User: The target is 4-hydroxybenzoyl-CoA thioesterase from Pseudomonadota.

Target sequence: MPPHRHAHRVLFGDCDPAGIVYYPRFFAWFDRAFHDWLLAHGGHRALCVRLNAVGFGLTAADARFHSPAREGDLLTISLAITTWNARQLSLDYQVHCGDRLIASGNEQRRLFLHNGERIIAGDMLRLKELMDAG

Starting minibinder sequence: MIVEVEFRPAENRVRIREGDFVLEGSEEEALEFVAEARKRGKIYEAVSAYVEDGVIRARVRRIS

Structure prediction before any mutation:
């Protein structure tokens, strides 16, 4: 599966007072890229209805920051799947401004299902089956 | 020198630790700290961060 790409223009509000992107913004942008990818397959809400799911919860995330980004920079967030099995979906992210690597990151996500008033872990391969079918 | 930052976005709380120095406040107060540091010629840059249980923890270094 080719990497999914998501574009983001850095705005003033993304930056700290030194004019550099405020690092927590990168985690928000990874999440946006993930949901943008889901949207190409019906979107979070529709997929959760079909799966009887609470969501695709983030169980781990990390990032490394290689070069600063500033107001006006056009960033490309590339999302690639590294592991997809019954327990989890693992994703790698790279953030570029042109040829410059800004940041890299990793996420691990699990499928969480409704079970009455309880939440249980589900089989993440069910998401793959839905995406492959449709 | 490494600065350790803990950000709890759901509670809008930030804790910054540099050696024995500790500052706690809102995200807005933490950004004011960055602004004041900039006026004194101090620039800080994040090196790495991770998220666990909705808390963002980062290692930040002074670059000037």

Advisor: All structures and binding outcomes here are computed predictions, with no experimental measurements behind them.

User: What is the expected effect on binding of the binder replacement Leu31→Tyr, relative to the starting design?

Advisor: Binding is likely to be greatly impaired. Leu31, in the binder's first helix, rests against Pro17 and Tyr22 in a target loop. With tyrosine there, the binder has no reliable predicted placement. The larger, rigid ring may not fit a space that suits leucine. The starting design remains the current lead.

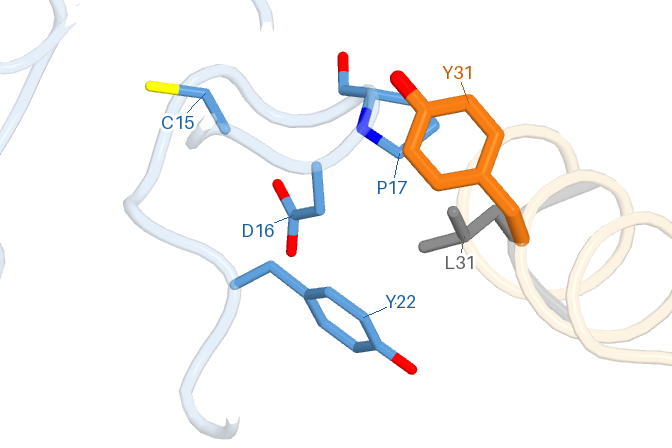
Leu31→Tyr is overlaid on the earlier pose near target Pro17 and Tyr22, with the old side chain gray, the new one orange and target residues blue. Throughout, dashed lines are the polar contacts of just the one model drawn; only those that persist from model to model count as bonds in the text.

User: If the binder carried Phe7→Ile/Glu27→Asp, would its predicted binding get stronger?

Advisor: No, it is predicted to weaken sharply. Phe7, in the binder's first strand, only grazes target Tyr22 and Pro24, while Glu27 in the helix lies against that tyrosine and hydrogen-bonds to it. The variant yields no trustworthy complex. Aspartate may be too short to keep the hydrogen bond, though losing the phenylalanine could also disturb the binder's fold.

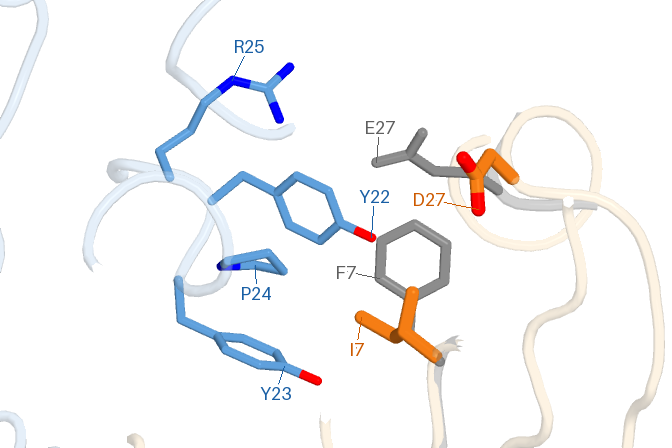
Phe7→Ile/Glu27→Asp is overlaid on the earlier pose beside target Tyr22, Tyr23, Pro24 and Arg25.

User: Is the Ala35→Ser/Ala46→Ile variant better, worse or a tie?

Advisor: Far worse, by prediction. The binder's helical Ala35 meets target Pro17, and Ala46, in its fourth strand, tucks against target Tyr23 and Phe65. The new contacts cannot be modelled reliably. Serine adds polarity to a nonpolar contact and isoleucine adds bulk beside aromatic rings, so either could be responsible.

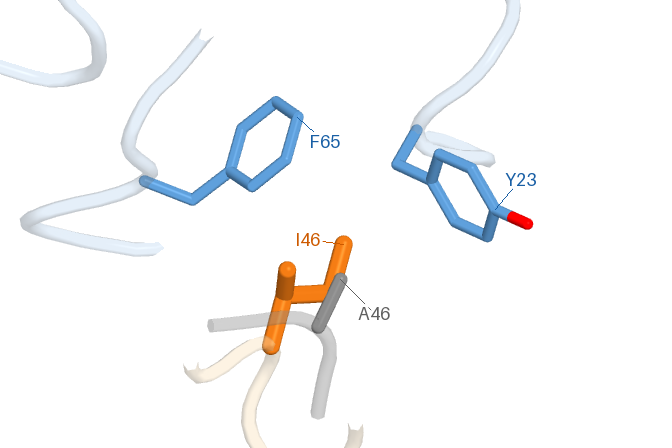
Ala46→Ile is overlaid on the earlier pose next to target Tyr23 and Phe65.

User: How is Ala46→Lys/Val47→Glu expected to compare with the current lead?

Advisor: It is expected to bind much more weakly. Next to binder Ala46, Val47 forms a backbone hydrogen bond with target Phe65, helping pair the fourth strand with a target strand. No convincing bound arrangement remains after the replacements. A long, charged lysine probably suits the aromatic patch poorly, but the glutamate's effect cannot be separated out.

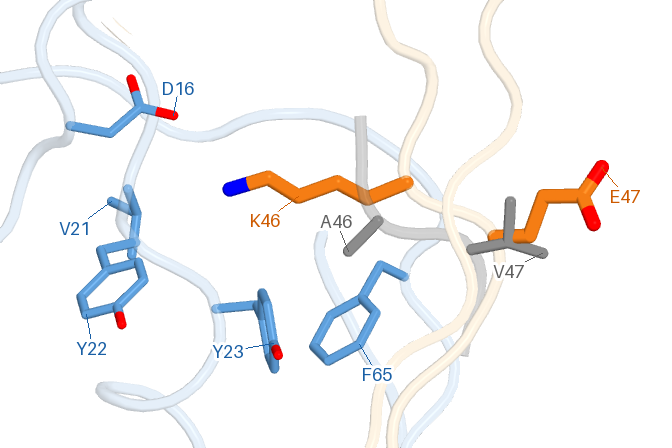
Ala46→Lys/Val47→Glu is overlaid on the earlier pose near target Asp16, Tyr23 and Phe65.

User: Would Ala46→Tyr/Ala49→Val strengthen the modelled binding?

Advisor: No, modelled binding falls steeply. Binder Ala49, also in the fourth strand, nestles among target Tyr23, Phe27 and Phe65, and its backbone hydrogen-bonds to target Ala63. With both alanines enlarged, the binder's position becomes uncertain. Their small methyl groups may be what lets the two strands approach closely.

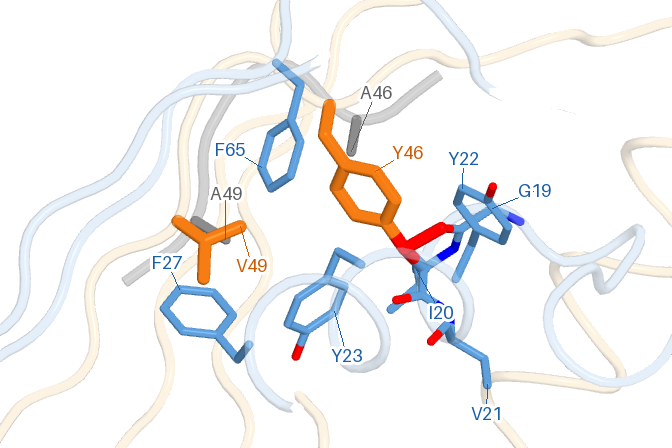
Ala46→Tyr/Ala49→Val is shown with target Tyr22, Tyr23, Phe27 and Phe65.

User: How would you tag Ala49→Ile alone: better, worse or tie?

Advisor: Worse, by a large predicted margin. This single replacement is enough to leave the binder without a dependable docking position. The likely reason is that branched isoleucine crowds the target rings surrounding the alanine and strains the backbone pairing. A hydrophobic site does not necessarily have room for more hydrophobic bulk.

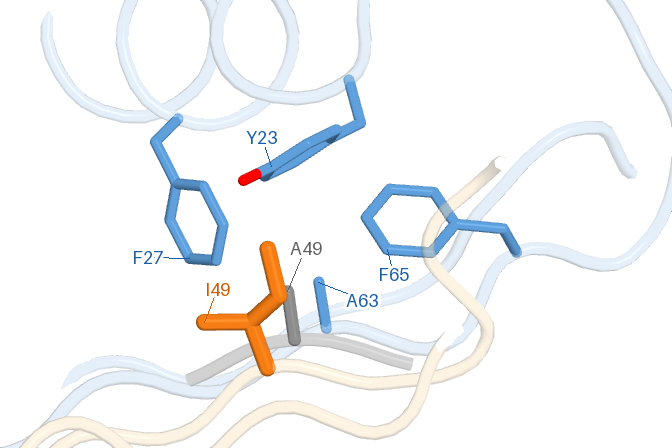
Ala49→Ile is shown among target Tyr23, Phe27, Ala63 and Phe65.

User: Give the expected binding outcome of Ala35→Lys against the current lead.

Advisor: Binding is likely impaired. Alanine offers target Pro17 a compact, nonpolar surface on the binder's helix, whereas the lysine variant cannot be placed with confidence. Proline's ring has nothing to pair with a charge, which may make a long, flexible lysine a poor neighbor.

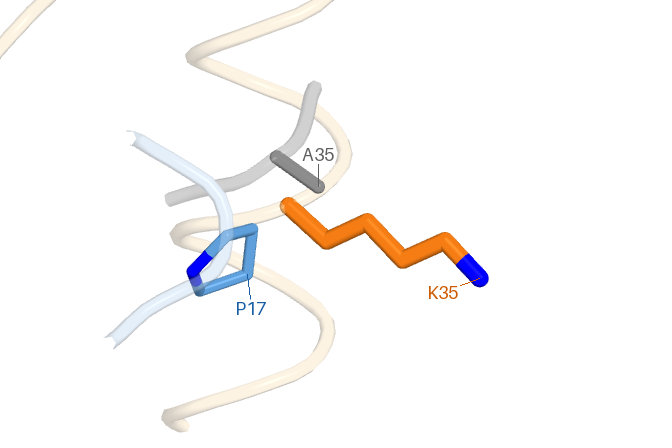
Ala35→Lys is shown beside target Pro17.

User: With Val51→Leu, would the binder be expected to hold on more tightly?

Advisor: No, predicted binding stays about the same. At this fourth-strand position, both residues contact target Phe27 and Ala61 and make a backbone hydrogen bond to the latter. The site seems to accept a slightly longer aliphatic side chain. The starting design is still the current lead.

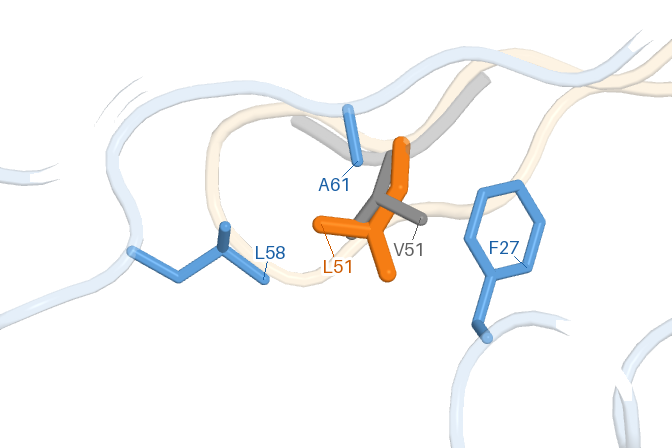
Val51→Leu is shown with target Phe27, Leu58 and Ala61.

User: Does Tyr50→Met rate as better, worse or a tie?

Advisor: A predicted tie. Tyr50, on the binder's fourth strand, lies against target Asp62, and methionine does likewise. This suggests that the aromatic ring is dispensable and that another uncharged side chain offers the aspartate nothing new. The replacement is not kept.

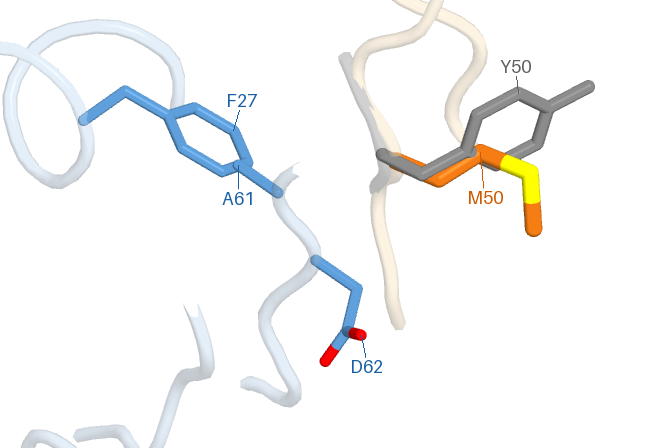
Tyr50→Met is shown with target Phe27, Ala61 and Asp62.

User: What binding outcome is expected for Glu45→Tyr/Ser48→Phe?

Advisor: It is likely far poorer than the current lead. Both fourth-strand residues begin with only marginal contacts, Glu45 to target Pro68 and Ser48 to target Ala63, Arg64 and Phe65. The doubly aromatic variant has no credible bound model. Those faint contacts do not explain the loss or show which replacement causes it.

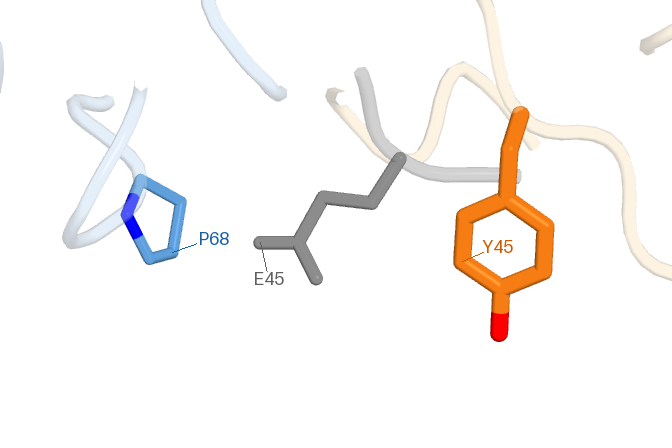
Glu45→Tyr is overlaid on the earlier pose near target Pro68.

User: If the binder carried just Glu45→Phe, would predicted binding get stronger?

Advisor: Yes, it is predicted to strengthen. Where glutamate hardly reaches target Pro68, phenylalanine lies along target Phe65, His66, Ser67 and Pro68. Its ring plausibly extends the buried surface where the target strand runs into a loop. This also casts suspicion on Ser48→Phe in the previous variant, although tyrosine's hydroxyl could have mattered. The Phe45 variant becomes the current lead.

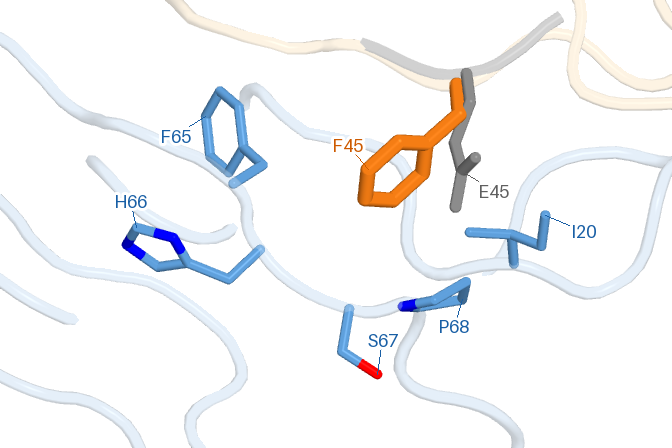
Glu45→Phe is shown with target Ile20, Phe65, His66, Ser67 and Pro68.

User: On that new lead, is Leu31→Ile/Ile43→Leu better, worse or a tie?

Advisor: Much worse, as modelled. Binder Leu31 touches target Pro17 and Tyr22, and Ile43, in a binder loop, touches target Ala18. Exchanging these isomers preserves size and hydrophobicity, yet leaves the binding geometry unresolved. Side-chain branching apparently matters at one or both positions, and neither replacement is kept.

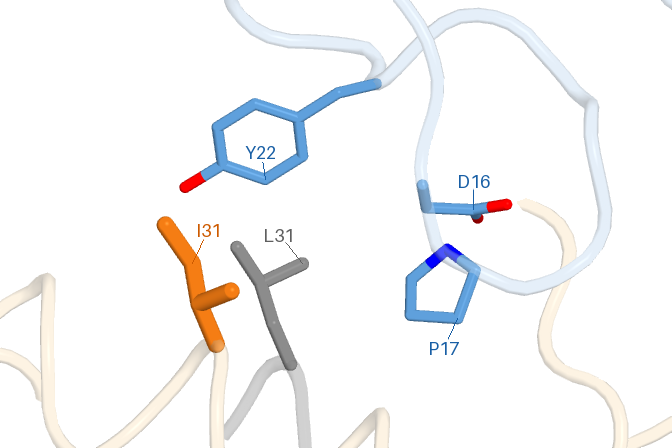
Leu31→Ile is shown with target Asp16, Pro17 and Tyr22.

User: Report the expected outcome of Ala46→Tyr by itself, relative to the current lead.

Advisor: Binding is likely to be severely impaired. Alanine fits against target Tyr23 and Phe65, while tyrosine gives no reliable complex. Earlier changes at binder position 46 came paired with others, so this variant isolates the site. Lack of room for a larger side chain would fit all of those results.

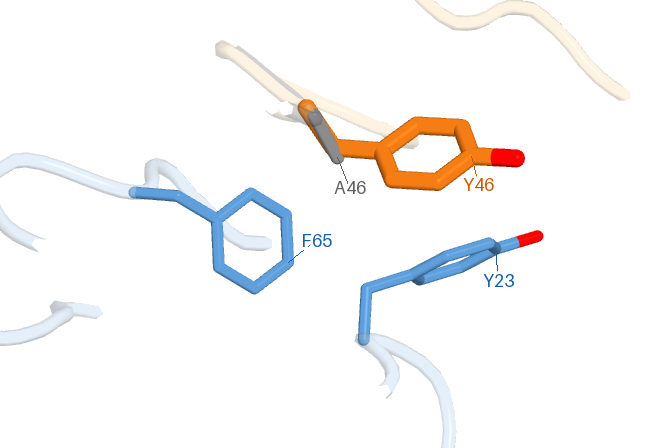
Ala46→Tyr is shown beside target Tyr23 and Phe65.

User: Would Tyr44→Arg make computed binding stronger?

Advisor: No, computed binding is far weaker. Tyr44, early in the binder's fourth strand, only brushes target Ile20, yet the arginine variant has no well-defined placement. The contacts do not account for this. The ring might support the binder's own structure, and it stays in the current lead.

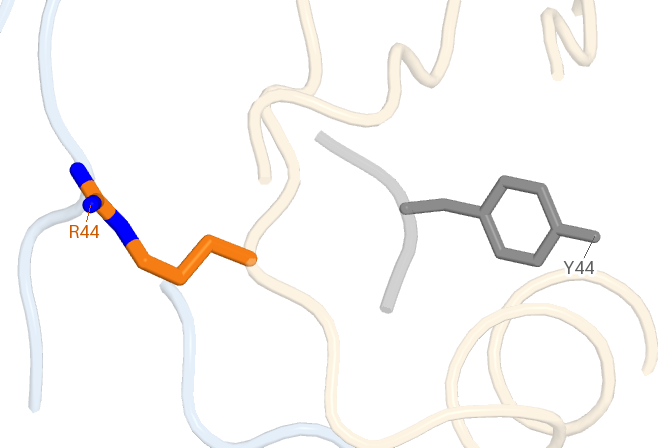
Tyr44→Arg is overlaid on the earlier pose, with no target residue close enough to be drawn.

User: Which tag fits Tyr50→Arg: better, worse or tie?

Advisor: Better, according to the prediction. Arginine sits against target Asp62 just as tyrosine does, with no salt bridge evident in this model. A positive charge near the carboxylate is still a reasonable explanation, especially since neutral methionine only tied. Arg50 joins Phe45 in the current lead.

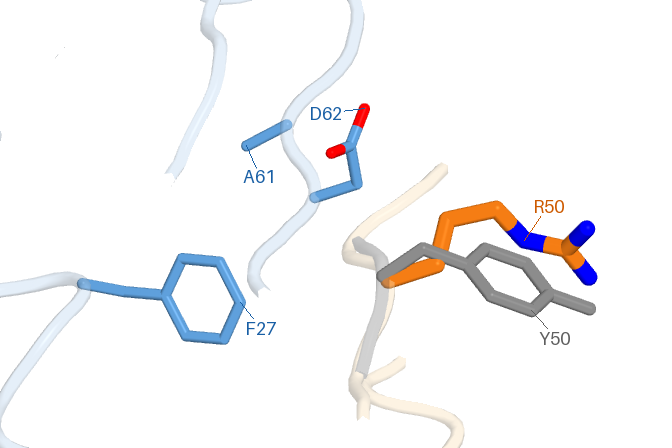
Tyr50→Arg is shown with target Phe27, Ala61 and Asp62.

User: How is Val34→Tyr/Val51→Leu expected to fare against that lead?

Advisor: Binding is likely improved. In the binder's helix, Val34 rests on target Pro17, whereas Tyr34 only skims target Pro17 and Tyr22. Binder Leu51 keeps the contact with target Phe27 and the backbone bond to Ala61, but shifts its other packing from target Ala61 to Leu58.

Elsewhere, binder Arg50 gains a salt bridge to target Asp62, binder Ile56 gains contact with target Phe27, and binder Phe45 trades target His66 for Ile20. The strands may be settling together more favorably. Val51→Leu alone tied, but in a different background, so neither replacement can take sole credit. Both are carried forward.

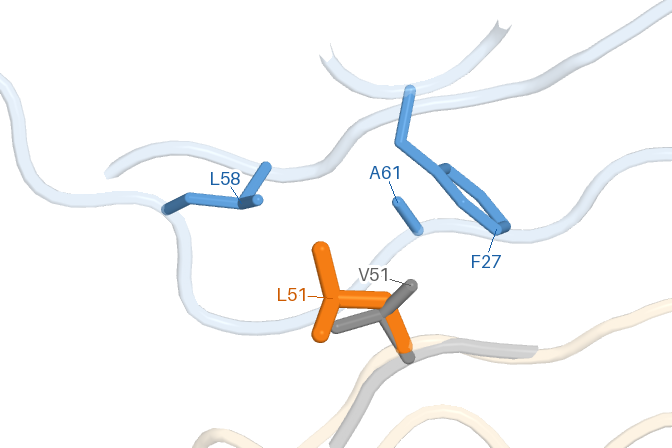
Val51→Leu, from the paired replacement, is shown with target Phe27, Leu58 and Ala61.

User: If the binder now carried Tyr34→Leu, would it be predicted to bind more strongly?

Advisor: No, expected binding is roughly unchanged. Leucine makes fuller contact with target Pro17, while binder Phe45 regains target His66 and loses Ile20. Binder position 34 appears to tolerate either an aromatic or an aliphatic side chain. The current lead keeps Tyr34.

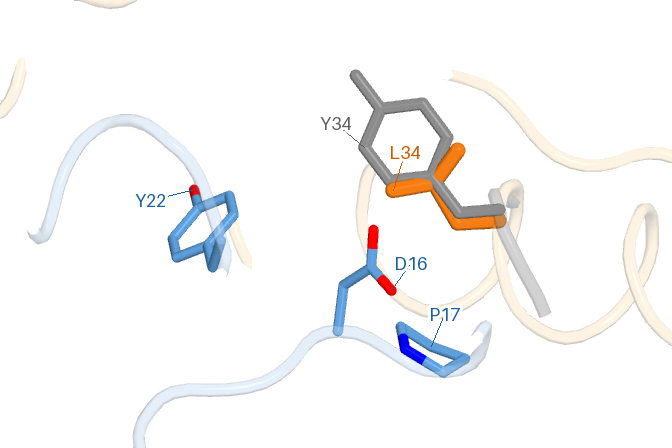
Tyr34→Leu is shown with target Asp16, Pro17 and Tyr22.

User: Tag the Arg38→Val variant as better, worse or tie.

Advisor: Better, in the prediction. At this helix position both residues contact target Ala18, and with valine present, binder Tyr34 also settles onto target Pro17. A short nonpolar side chain may suit this proline and alanine surface better than a long charged one. Val38 is kept.

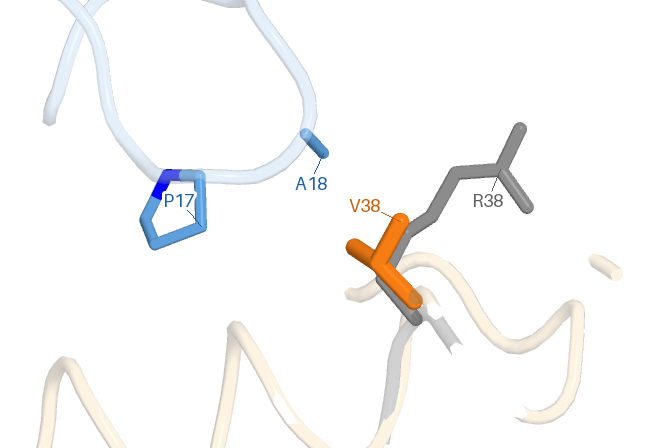
Arg38→Val is shown with target Pro17 and Ala18.

User: Which design is best overall?

Advisor: It carries Val34→Tyr/Arg38→Val/Glu45→Phe/Tyr50→Arg/Val51→Leu. It is predicted to bind far better than the starting design, and its interface is modelled with confidence.

Its sequence is: MIVEVEFRPAENRVRIREGDFVLEGSEEEALEFYAEAVKRGKIYFAVSARLEDGVIRARVRRIS

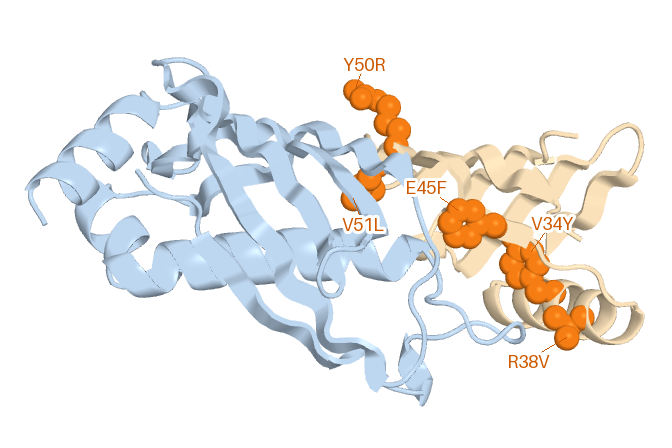
The whole final complex shows the target in pale blue and the binder in pale orange, with side chains that differ from the start as orange spheres.

User: What does this target want from a binder?

Advisor: The predictions favor a paired strand, with binder residues 47, 49 and 51 making backbone hydrogen bonds to target Phe65, Ala63 and Ala61. They favor alanine at binder positions 46 and 49, facing the target's aromatic cluster of Tyr23, Phe27 and Phe65, which binder Ile56 and Ala58 also touch. Larger side chains suit other places on the binder strand: phenylalanine at 45 for the target loop around Pro68, arginine at 50 opposite target Asp62, and leucine or valine at 51.

On the binder's helix, the favored design keeps Glu27 and Leu31 against target Tyr22. It covers target Pro17 and Ala18 with tyrosine or leucine at 34, alanine at 35 and valine at 38, helped by its own loop residue Ile43.

The predictions argue against enlarging binder Ala46 or Ala49, and against tyrosine at 31, lysine at 35 or arginine at 44. Changes at binder positions 7, 27, 43, 47 and 48 also call for caution, though they fared badly only in pairs and their individual effects remain unknown.